Student: The target is a thioesterase domain-containing protein from unclassified Acidobacteriota: MFGMKAGKLGPGRATLTLDTGPRHSHPQGVHGGVLAALADTALAMAIFTRLPARTWISTVEMKINYLAPHQRGRLRADARVLRQGKRWAVGEVEIRNSARELVAKSLLTYSIRPHEEKG

The starting binder is a nanobody: EVQLVESGGGTVQPGGSLRLSCEVSGTISRIIEMGWDRQAPGKQRELVATINFAGIAHYADSVKGRFAISRDKDKNTVYLEMNNLKPEDTAVYYCDVRYSPGGFSGPSESWGQGTQVTVSS

Structure prediction before any mutation:
Amino acid sequence: MFGMKAGKLGPGRATLTLDTGPRHSHPQGVHGGVLAALADTALAMAIFTRLPARTWISTVEMKINYLAPHQRGRLRADARVLRQGKRWAVGEVEIRNSARELVAKSLLTYSIRPHEEKG
Amino acid sequence: EVQLVESGGGTVQPGGSLRLSCEVSGTISRIIEMGWDRQAPGKQRELVATINFAGIAHYADSVKGRFAISRDKDKNTVYLEMNNLKPEDTAVYYCDVRYSPGGFSGPSESWGQGTQVTVSS
């Protein structure tokens, strides 16, 4: 998705990277939607490290703050689950550039439900 | 809509091996999980193996240690390596994809047409 690559995975944690290029940017920098997609994808991966087979998840809520401009280069998203119950998960993602500057920070809530019937 | 094409089925002797492939095409926002079910004649459909978005695999107890599921990172393709096949593995194997279509629609699931695996002496 958008050229995202998975890095380290652990229980409730995930790292994703994205090498940004022209398709991710406008003249003032990387599109905010790309950063939001990176954060959403990273936390989803972190949640999946703790899920059994055939479990559905959906993003219910996402807040993202864009903290610094980013023109080009590698972005790294570090996701961690803050709380994961049977029906809900809450987590956060920090997105940094290659200079380790915090480009964006997000808090997300996902719903979780078992797959019992085809929807 | 989404289409799934299974391939790699066939007839083998007990102890043999087969590799199933499933290629998913169509408009998908995000893949949640891919996997394989099977249905033998006169029996209910059962889960064989899944691999989720994070790359975590789950297996039915009856195939653990013999089957391996994997996914091509750059393609929407899932594979099932089946080793040390037994007569009880004879079934139609169905590929599935579970995905998020986006927007207000709930998660969706699509199944392939199935590929026959026959293990006979």
């Amino acid at each position: 998705m958008f050229g995202m690559k998975a890095g380290k995975l652990g229980p409730g944690r995930a790292t994703l990277t994205l090498d940004t290029g022209p398709r991710h940017s406008h003249p003032q920098g990387v599109h905010g939607g790309v950063l939001a997609a990176l954060a959403d994808t990273a936390l989803a991966m972190a949640i999946f490290t703790r899920l059994p087979a055939r479990t559905w998840i959906s993003t219910v809520e996402m807040k993202i703050n864009y903290l610094a401009p980013h023109q080009r280069g590698r972005l790294r998203a570090d996701a961690r689950v803050l709380r994961q119950g049977k029906r809900w998960a809450v987590g956060e993602v920090e997105i940094r550039n290659s200079a380790r500057e915090l480009v964006a920070k997000s808090l997300l809530t996902y719903s979780i439900r078992p797959h019992e019937e085809k929807g | 809509e989404v289409q799934l094409v299974e391939s790699g089925g066939g007839t083998v002797q007990p102890g043999g091996s087969l590799r199933l492939s499933c290629e998913v095409s169509g408009t998908i926002s995000r893949i949640i999980e891919m996997g394989w079910d099977r249905q033998a004649p006169g029996k209910q459909r059962e889960l064989v193996a899944t691999i989720n978005f994070a790359g975590i695999a789950h297996y039915a107890d009856s195939v653990k240690g013999r089957f391996a599921i994997s996914r091509d990172k750059d393609k929407n393709t899932v594979y099932l390596e089946m080793n040390n096949l037994k007569p009880e593995d004879t079934a139609v194997y169905y590929c599935d994809v579970r995905y998020s279509p986006g927007g207000f629609s709930g998660p969706s699931e699509s199944w392939g047409q199935g590929t026959q695996v026959t293990v006979s002496s």

Where do they meet?

Tutor: With each chain numbered sequentially, rather than by an antibody scheme, the binder's CDR2 covers a helical patch around target Met45 and Phe48, while CDR3 lies against target Trp56. Binder Asp37 and Asp96 form salt bridges with target Arg54, whose backbone hydrogen-bonds to binder Glu33 and Arg98. All structures here are models, and every effect on binding is computed from them rather than measured.

Student: Round one is P107R, in CDR3, where the proline rests against target Trp56. What happens?

Tutor: It is predicted to stabilize the complex greatly and becomes the baseline, the design that further edits build on. Arg107 keeps the Trp56 contact, despite sitting near the like charge of target Arg113, and binder Phe104 gains contacts with target Asp40, Ala44 and Ile57. Removing the rigid proline may let the loop settle better.

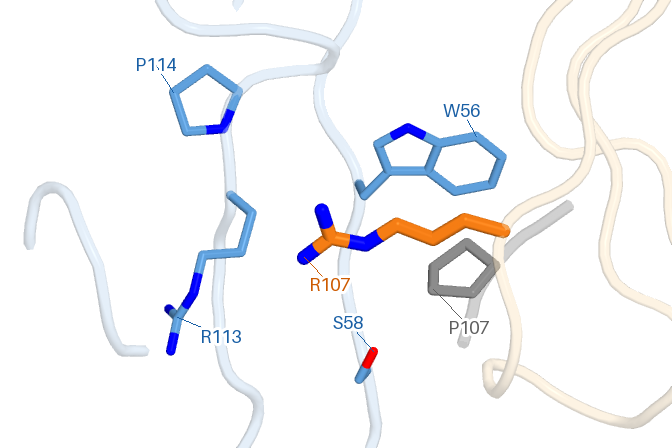
P107R beside target Trp56 and Arg113, with the old side chain gray, the new one orange and target residues blue. Here and below, any dashes link polar atoms that lie close in one sampled model; the description keeps to bonds found in a majority of the models.

Student: Round two pairs I32Y with F53M. Binder Ile32 touches target Phe48 and Trp56, and binder Phe53 touches target Thr41, Ala44, Met45 and Phe48.

Tutor: Together they are predicted to stabilize the complex, and both carry forward. Tyr32 retains target Phe48, Met53 gives up only Thr41, and binder Arg30 gains a salt bridge to target Asp40. Flexible methionine may suit this hydrophobic helix, though neither edit can be credited alone.

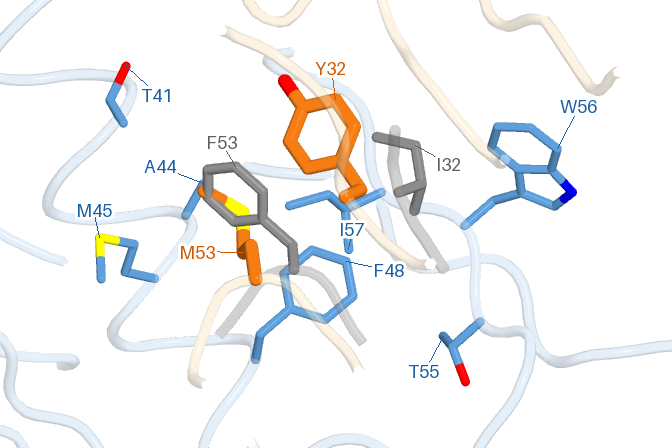
I32Y and F53M with target Ala44, Met45 and Phe48.

Student: What about S108R? That serine only grazes target Trp56.

Tutor: Predicted stability is essentially unchanged, so the baseline stays. Arginine also just brushes Trp56, and probably lies too far out to contribute.

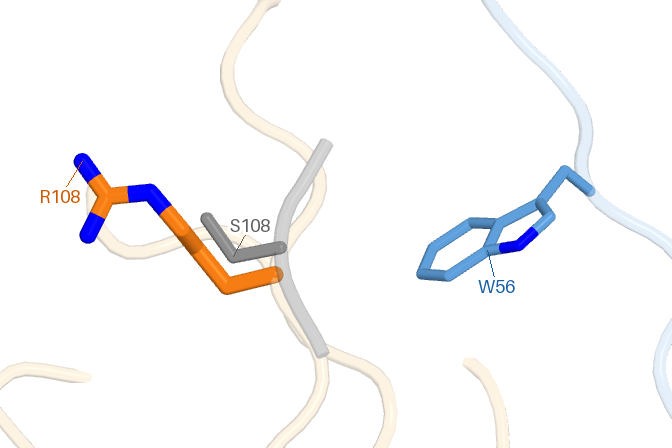
S108R near target Trp56.

Student: Round four combines G106H and R107L. Binder Gly106 has no stable contact, while Arg107 touches target Trp56, hydrogen-bonds to target Ser58 and sits near Arg113.

Tutor: The pair is predicted to stabilize the complex and joins the baseline. His106 skims target Ile57 and Ser58, while Leu107 lies against Trp56 and Ile57. Binder Phe104 reaches target Ala36 and Met62, and the backbone of binder Ser105 bonds to target Asp40. Trading charge repulsion for hydrophobic contact plausibly helps, but the histidine's share is unknown.

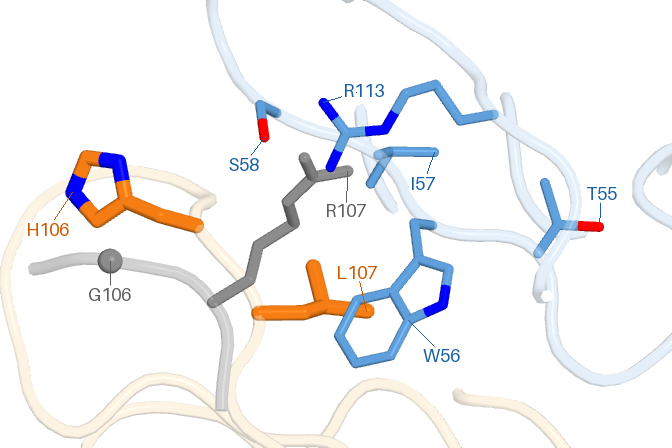
G106H and R107L with target Trp56, Ile57, Ser58 and Arg113.

Student: And R98N? This CDR3 arginine lies against target Arg54, Trp56 and His115, hydrogen-bonding to His115 and the Arg54 backbone.

Tutor: That is predicted to destabilize the complex severely, so it is dropped. Asn98 makes no lasting contact, and binder Ser105 loses backbone bonds to target Asp40 and Thr59. Arginine's reach apparently outweighs the cost of its charge beside Arg54.

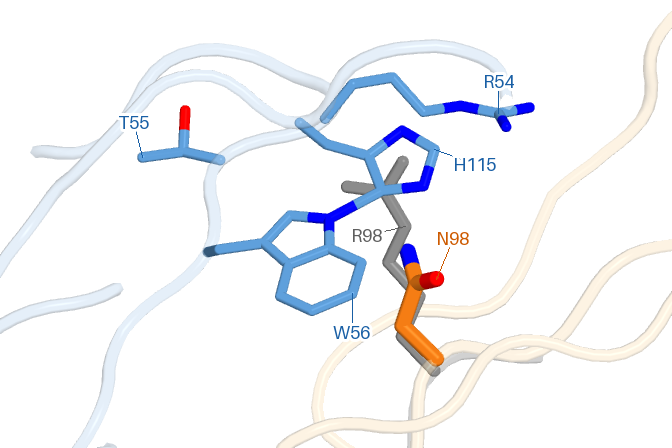
R98N with target Arg54, Trp56 and His115.

Student: Round six makes S29W and R30F in CDR1. Ser29 shares a backbone hydrogen bond with target Met1. Arg30 has its salt bridge to target Asp40 and a hydrogen bond to target Thr41.

Tutor: The prediction is a large destabilization, and neither is kept. Trp29 meets target Met4 and Ala37, but Phe30 hardly reaches Thr41, and binder Ser105 loses hydrogen bonds. The aromatic rings probably cannot replace the polar links, though either edit could be responsible.

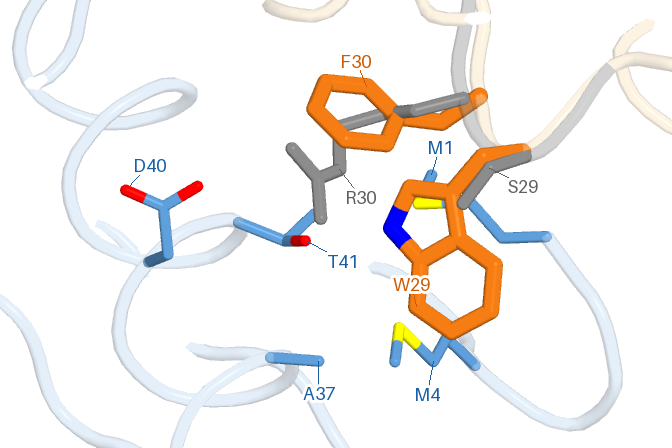
S29W and R30F with target Met1, Met4, Asp40 and Thr41.

Student: How does S29F fare, changing only the serine bonded to target Met1?

Tutor: It is predicted to destabilize the complex sharply, so Ser29 stays. Phenylalanine leans on Met1 without the backbone bond. Binder Arg98 loses its bond to target Arg54, and binder Phe104 leaves target Ala36 and Met62. Bulk here may shift how the loops sit.

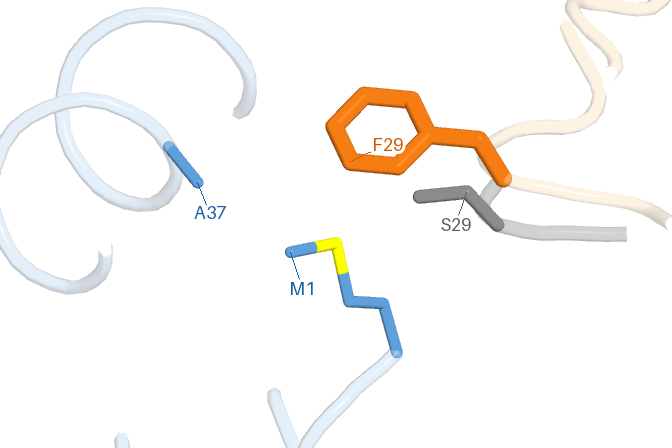
S29F near target Met1 and Ala37.

Student: Round eight is E33G, at the glutamate that hydrogen-bonds to the backbone of target Arg54.

Tutor: A much less stable complex is predicted, and the edit is discarded. Gly33 holds no contact, and binder Ser105 loses bonds to target Asp40 and Thr59. The glutamate probably acts as an anchor that also helps position CDR3.

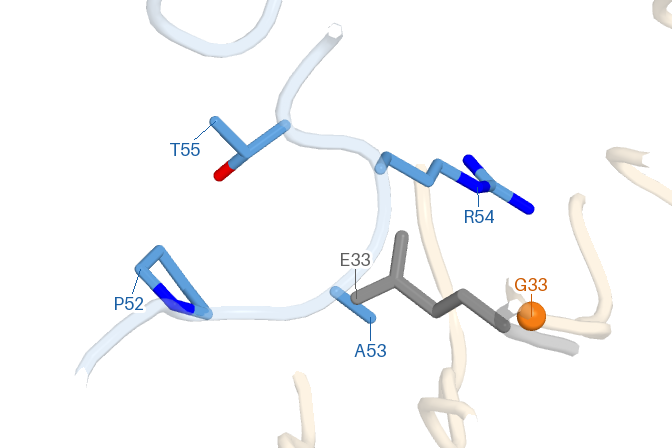
E33G with target Ala53, Arg54 and Thr55.

Student: What does Y32R do, where the tyrosine lies against target Phe48?

Tutor: It is predicted to destabilize the complex, so the baseline holds. Arg32 still touches Phe48, though binder Arg30 stops packing against target Thr41. An aromatic ring may be a better partner for Phe48 than a charged chain.

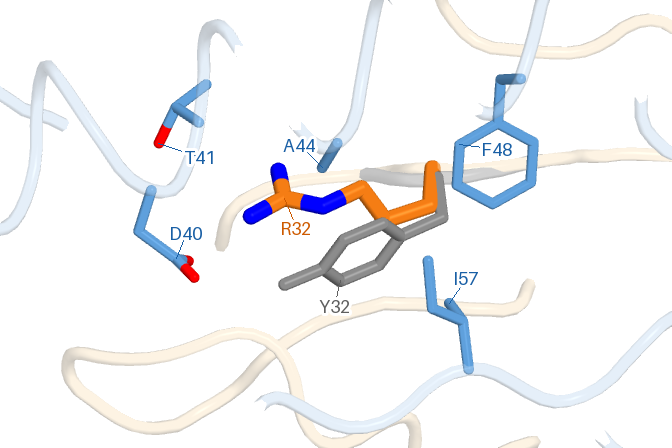
Y32R with target Asp40, Thr41 and Phe48.

Student: Round ten is F104Y. The binder's ring contacts target Ala36, Asp40, Thr59 and Met62.

Tutor: The edit is predicted to be roughly neutral and is not adopted. Tyr104 touches Asp40, Thr59 and Met62 only lightly, which suggests that snug packing here is not essential.

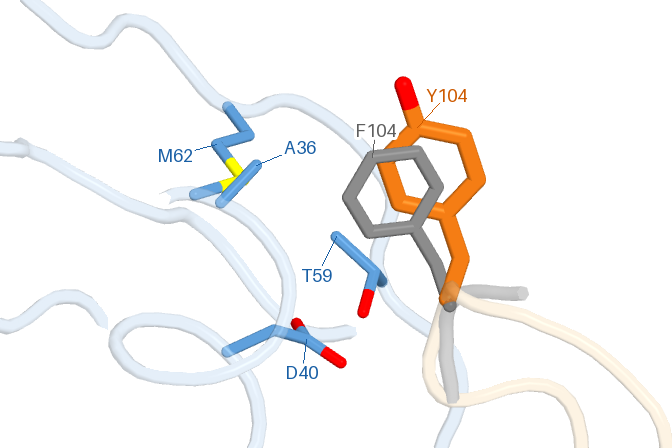
F104Y among target Ala36, Asp40, Thr59 and Met62.

Student: Next, Y32R comes with S105G. Tyr32 touches target Phe48, while Ser105 hydrogen-bonds to target Asp40 and Thr59 and rests against target Tyr110.

Tutor: This pair is predicted to destabilize the complex greatly and is set aside. Arg32 keeps Phe48 and adds a salt bridge to Asp40, but Gly105 only skims target Ile57, Ser58 and Thr59. Since Y32R alone costs less, the serine's hydrogen bonds probably matter.

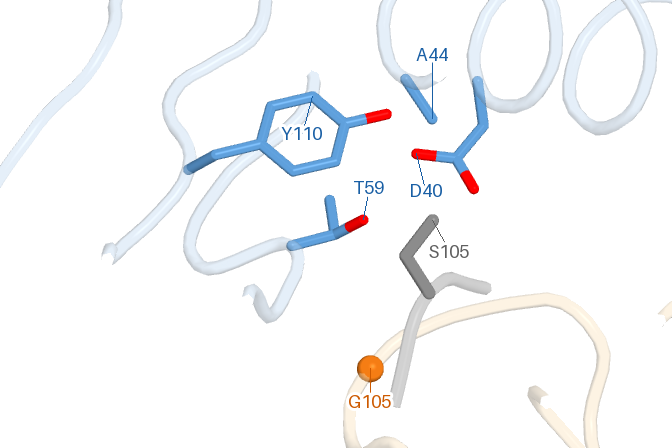
S105G with target Asp40, Thr59 and Tyr110.

Student: And I56H, in CDR2? The isoleucine makes glancing contact with target Phe48 and Thr49.

Tutor: It is predicted to destabilize the complex, so isoleucine remains. His56 sits against Thr49 and hydrogen-bonds to its backbone, so the contacts do not explain the loss.

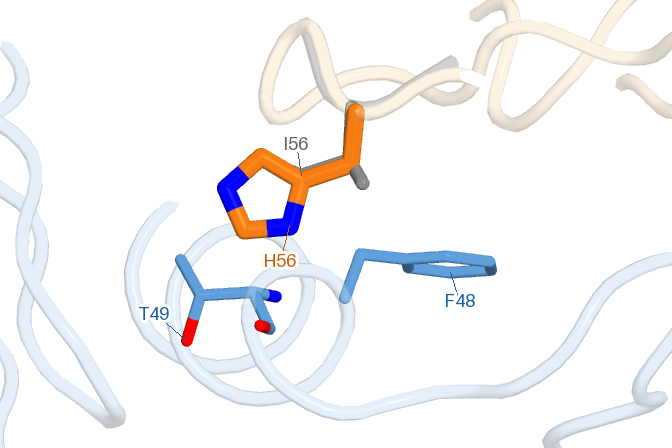
I56H beside target Phe48 and Thr49.

Student: Round thirteen is E33D, again at the glutamate bonded to the backbone of target Arg54.

Tutor: Strong destabilization is predicted, and Glu33 stays. Aspartate keeps that bond and touches target Ala53, but binder Arg30 loses its links to target Asp40 and Thr41. Making the same bond with a shorter side chain may pull CDR1 out of place.

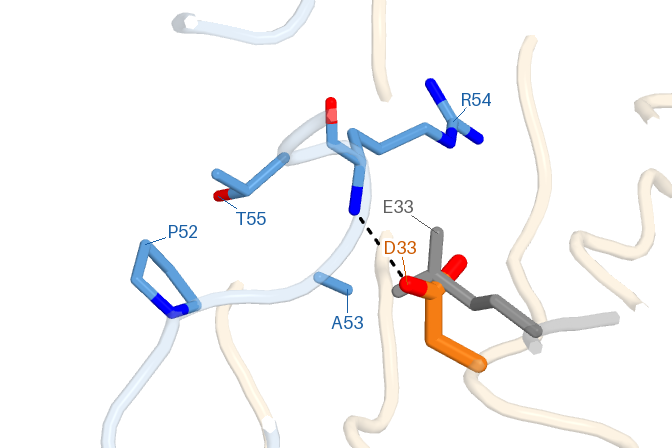
E33D with target Pro52, Ala53 and Arg54.

Student: What of Y32I with M53I? Tyr32 meets target Phe48, and Met53 covers target Ala44, Met45 and Phe48.

Tutor: They are predicted to destabilize the complex markedly, and neither carries forward. Both isoleucines touch Phe48, and Ile53 keeps Met45 but misses Ala44. Binder Ser105 also loses hydrogen bonds. Short, branched side chains may fit this helix poorly, but their separate effects are unknown.

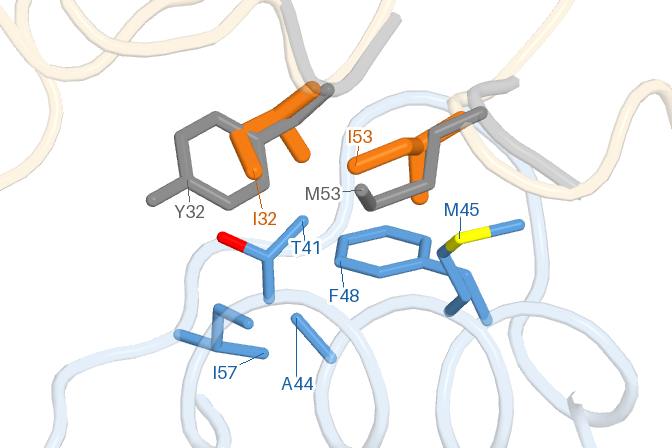
Y32I and M53I with target Ala44, Met45 and Phe48.

Student: Round fifteen joins L107N and E109H. Both original residues contact target Trp56, and the leucine also meets target Ile57.

Tutor: The combination is predicted to destabilize the complex and is dropped. Both new residues keep Trp56, and Asn107 bonds to the Ile57 backbone, while binder Trp111 loses target Arg54. This patch may prefer hydrophobic leucine, although His109 could also account for the loss.

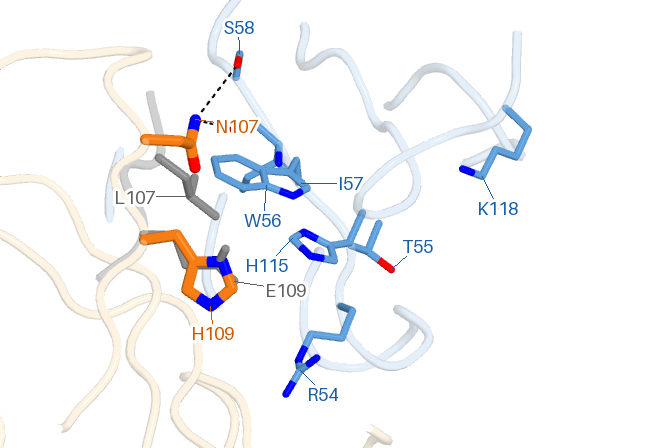
L107N and E109H with target Arg54, Trp56 and Ile57.

Student: How about A54G with F104L? Binder Ala54 touches target Phe48 and Thr49, and Phe104 touches target Ala36, Asp40, Thr59 and Met62.

Tutor: Predicted stability stays about level, leaving the baseline in place. Gly54 makes only faint contacts, binder Ile56 settles against Thr49, and Leu104 keeps every partner except Ala36. Both positions seem tolerant, unless the edits offset each other.

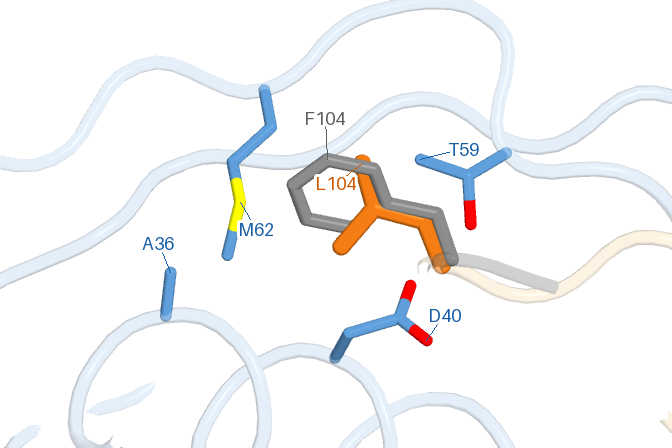
F104L among target Ala36, Asp40, Thr59 and Met62.

Student: Which design comes out best overall?

Tutor: The baseline from round four, carrying I32Y, F53M, G106H and P107L relative to the start. Its modelled interface is confident, and its complex is predicted to be far more stable than the starting one.

Its sequence is: EVQLVESGGGTVQPGGSLRLSCEVSGTISRIYEMGWDRQAPGKQRELVATINMAGIAHYADSVKGRFAISRDKDKNTVYLEMNNLKPEDTAVYYCDVRYSPGGFSHLSESWGQGTQVTVSS

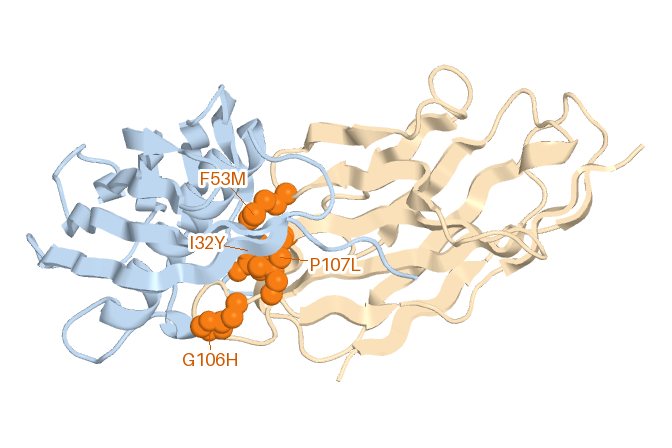
The whole final complex, with the target pale blue, the binder pale orange and side chains that differ from the start as orange spheres.

Student: So what does this target want from a binder?

Tutor: The predictions favor long polar side chains, binder Glu33 and Arg98, reaching the backbone of target Arg54. Binder Asp37 and Asp96 pair with its charge, though no edit tests them. Around target Asp40, the favored arrangement has binder Arg30 supplying a salt bridge and binder Ser105 supplying hydrogen bonds that extend to target Thr59.

For packing, they favor aromatic Tyr32 and flexible Met53 against the helix bearing target Phe48, and hydrophobic Leu107, alongside His106, against target Trp56 and Ile57. Binder positions 54, 104 and 108 look more forgiving.

They argue against shortening binder residues 33 or 98, and against bulky rings at 29, arginine at 32, histidine at 56, glycine at 105 and proline at 107. An added hydrogen bond or salt bridge does not by itself improve predicted binding, so check whether the existing anchors survive each edit.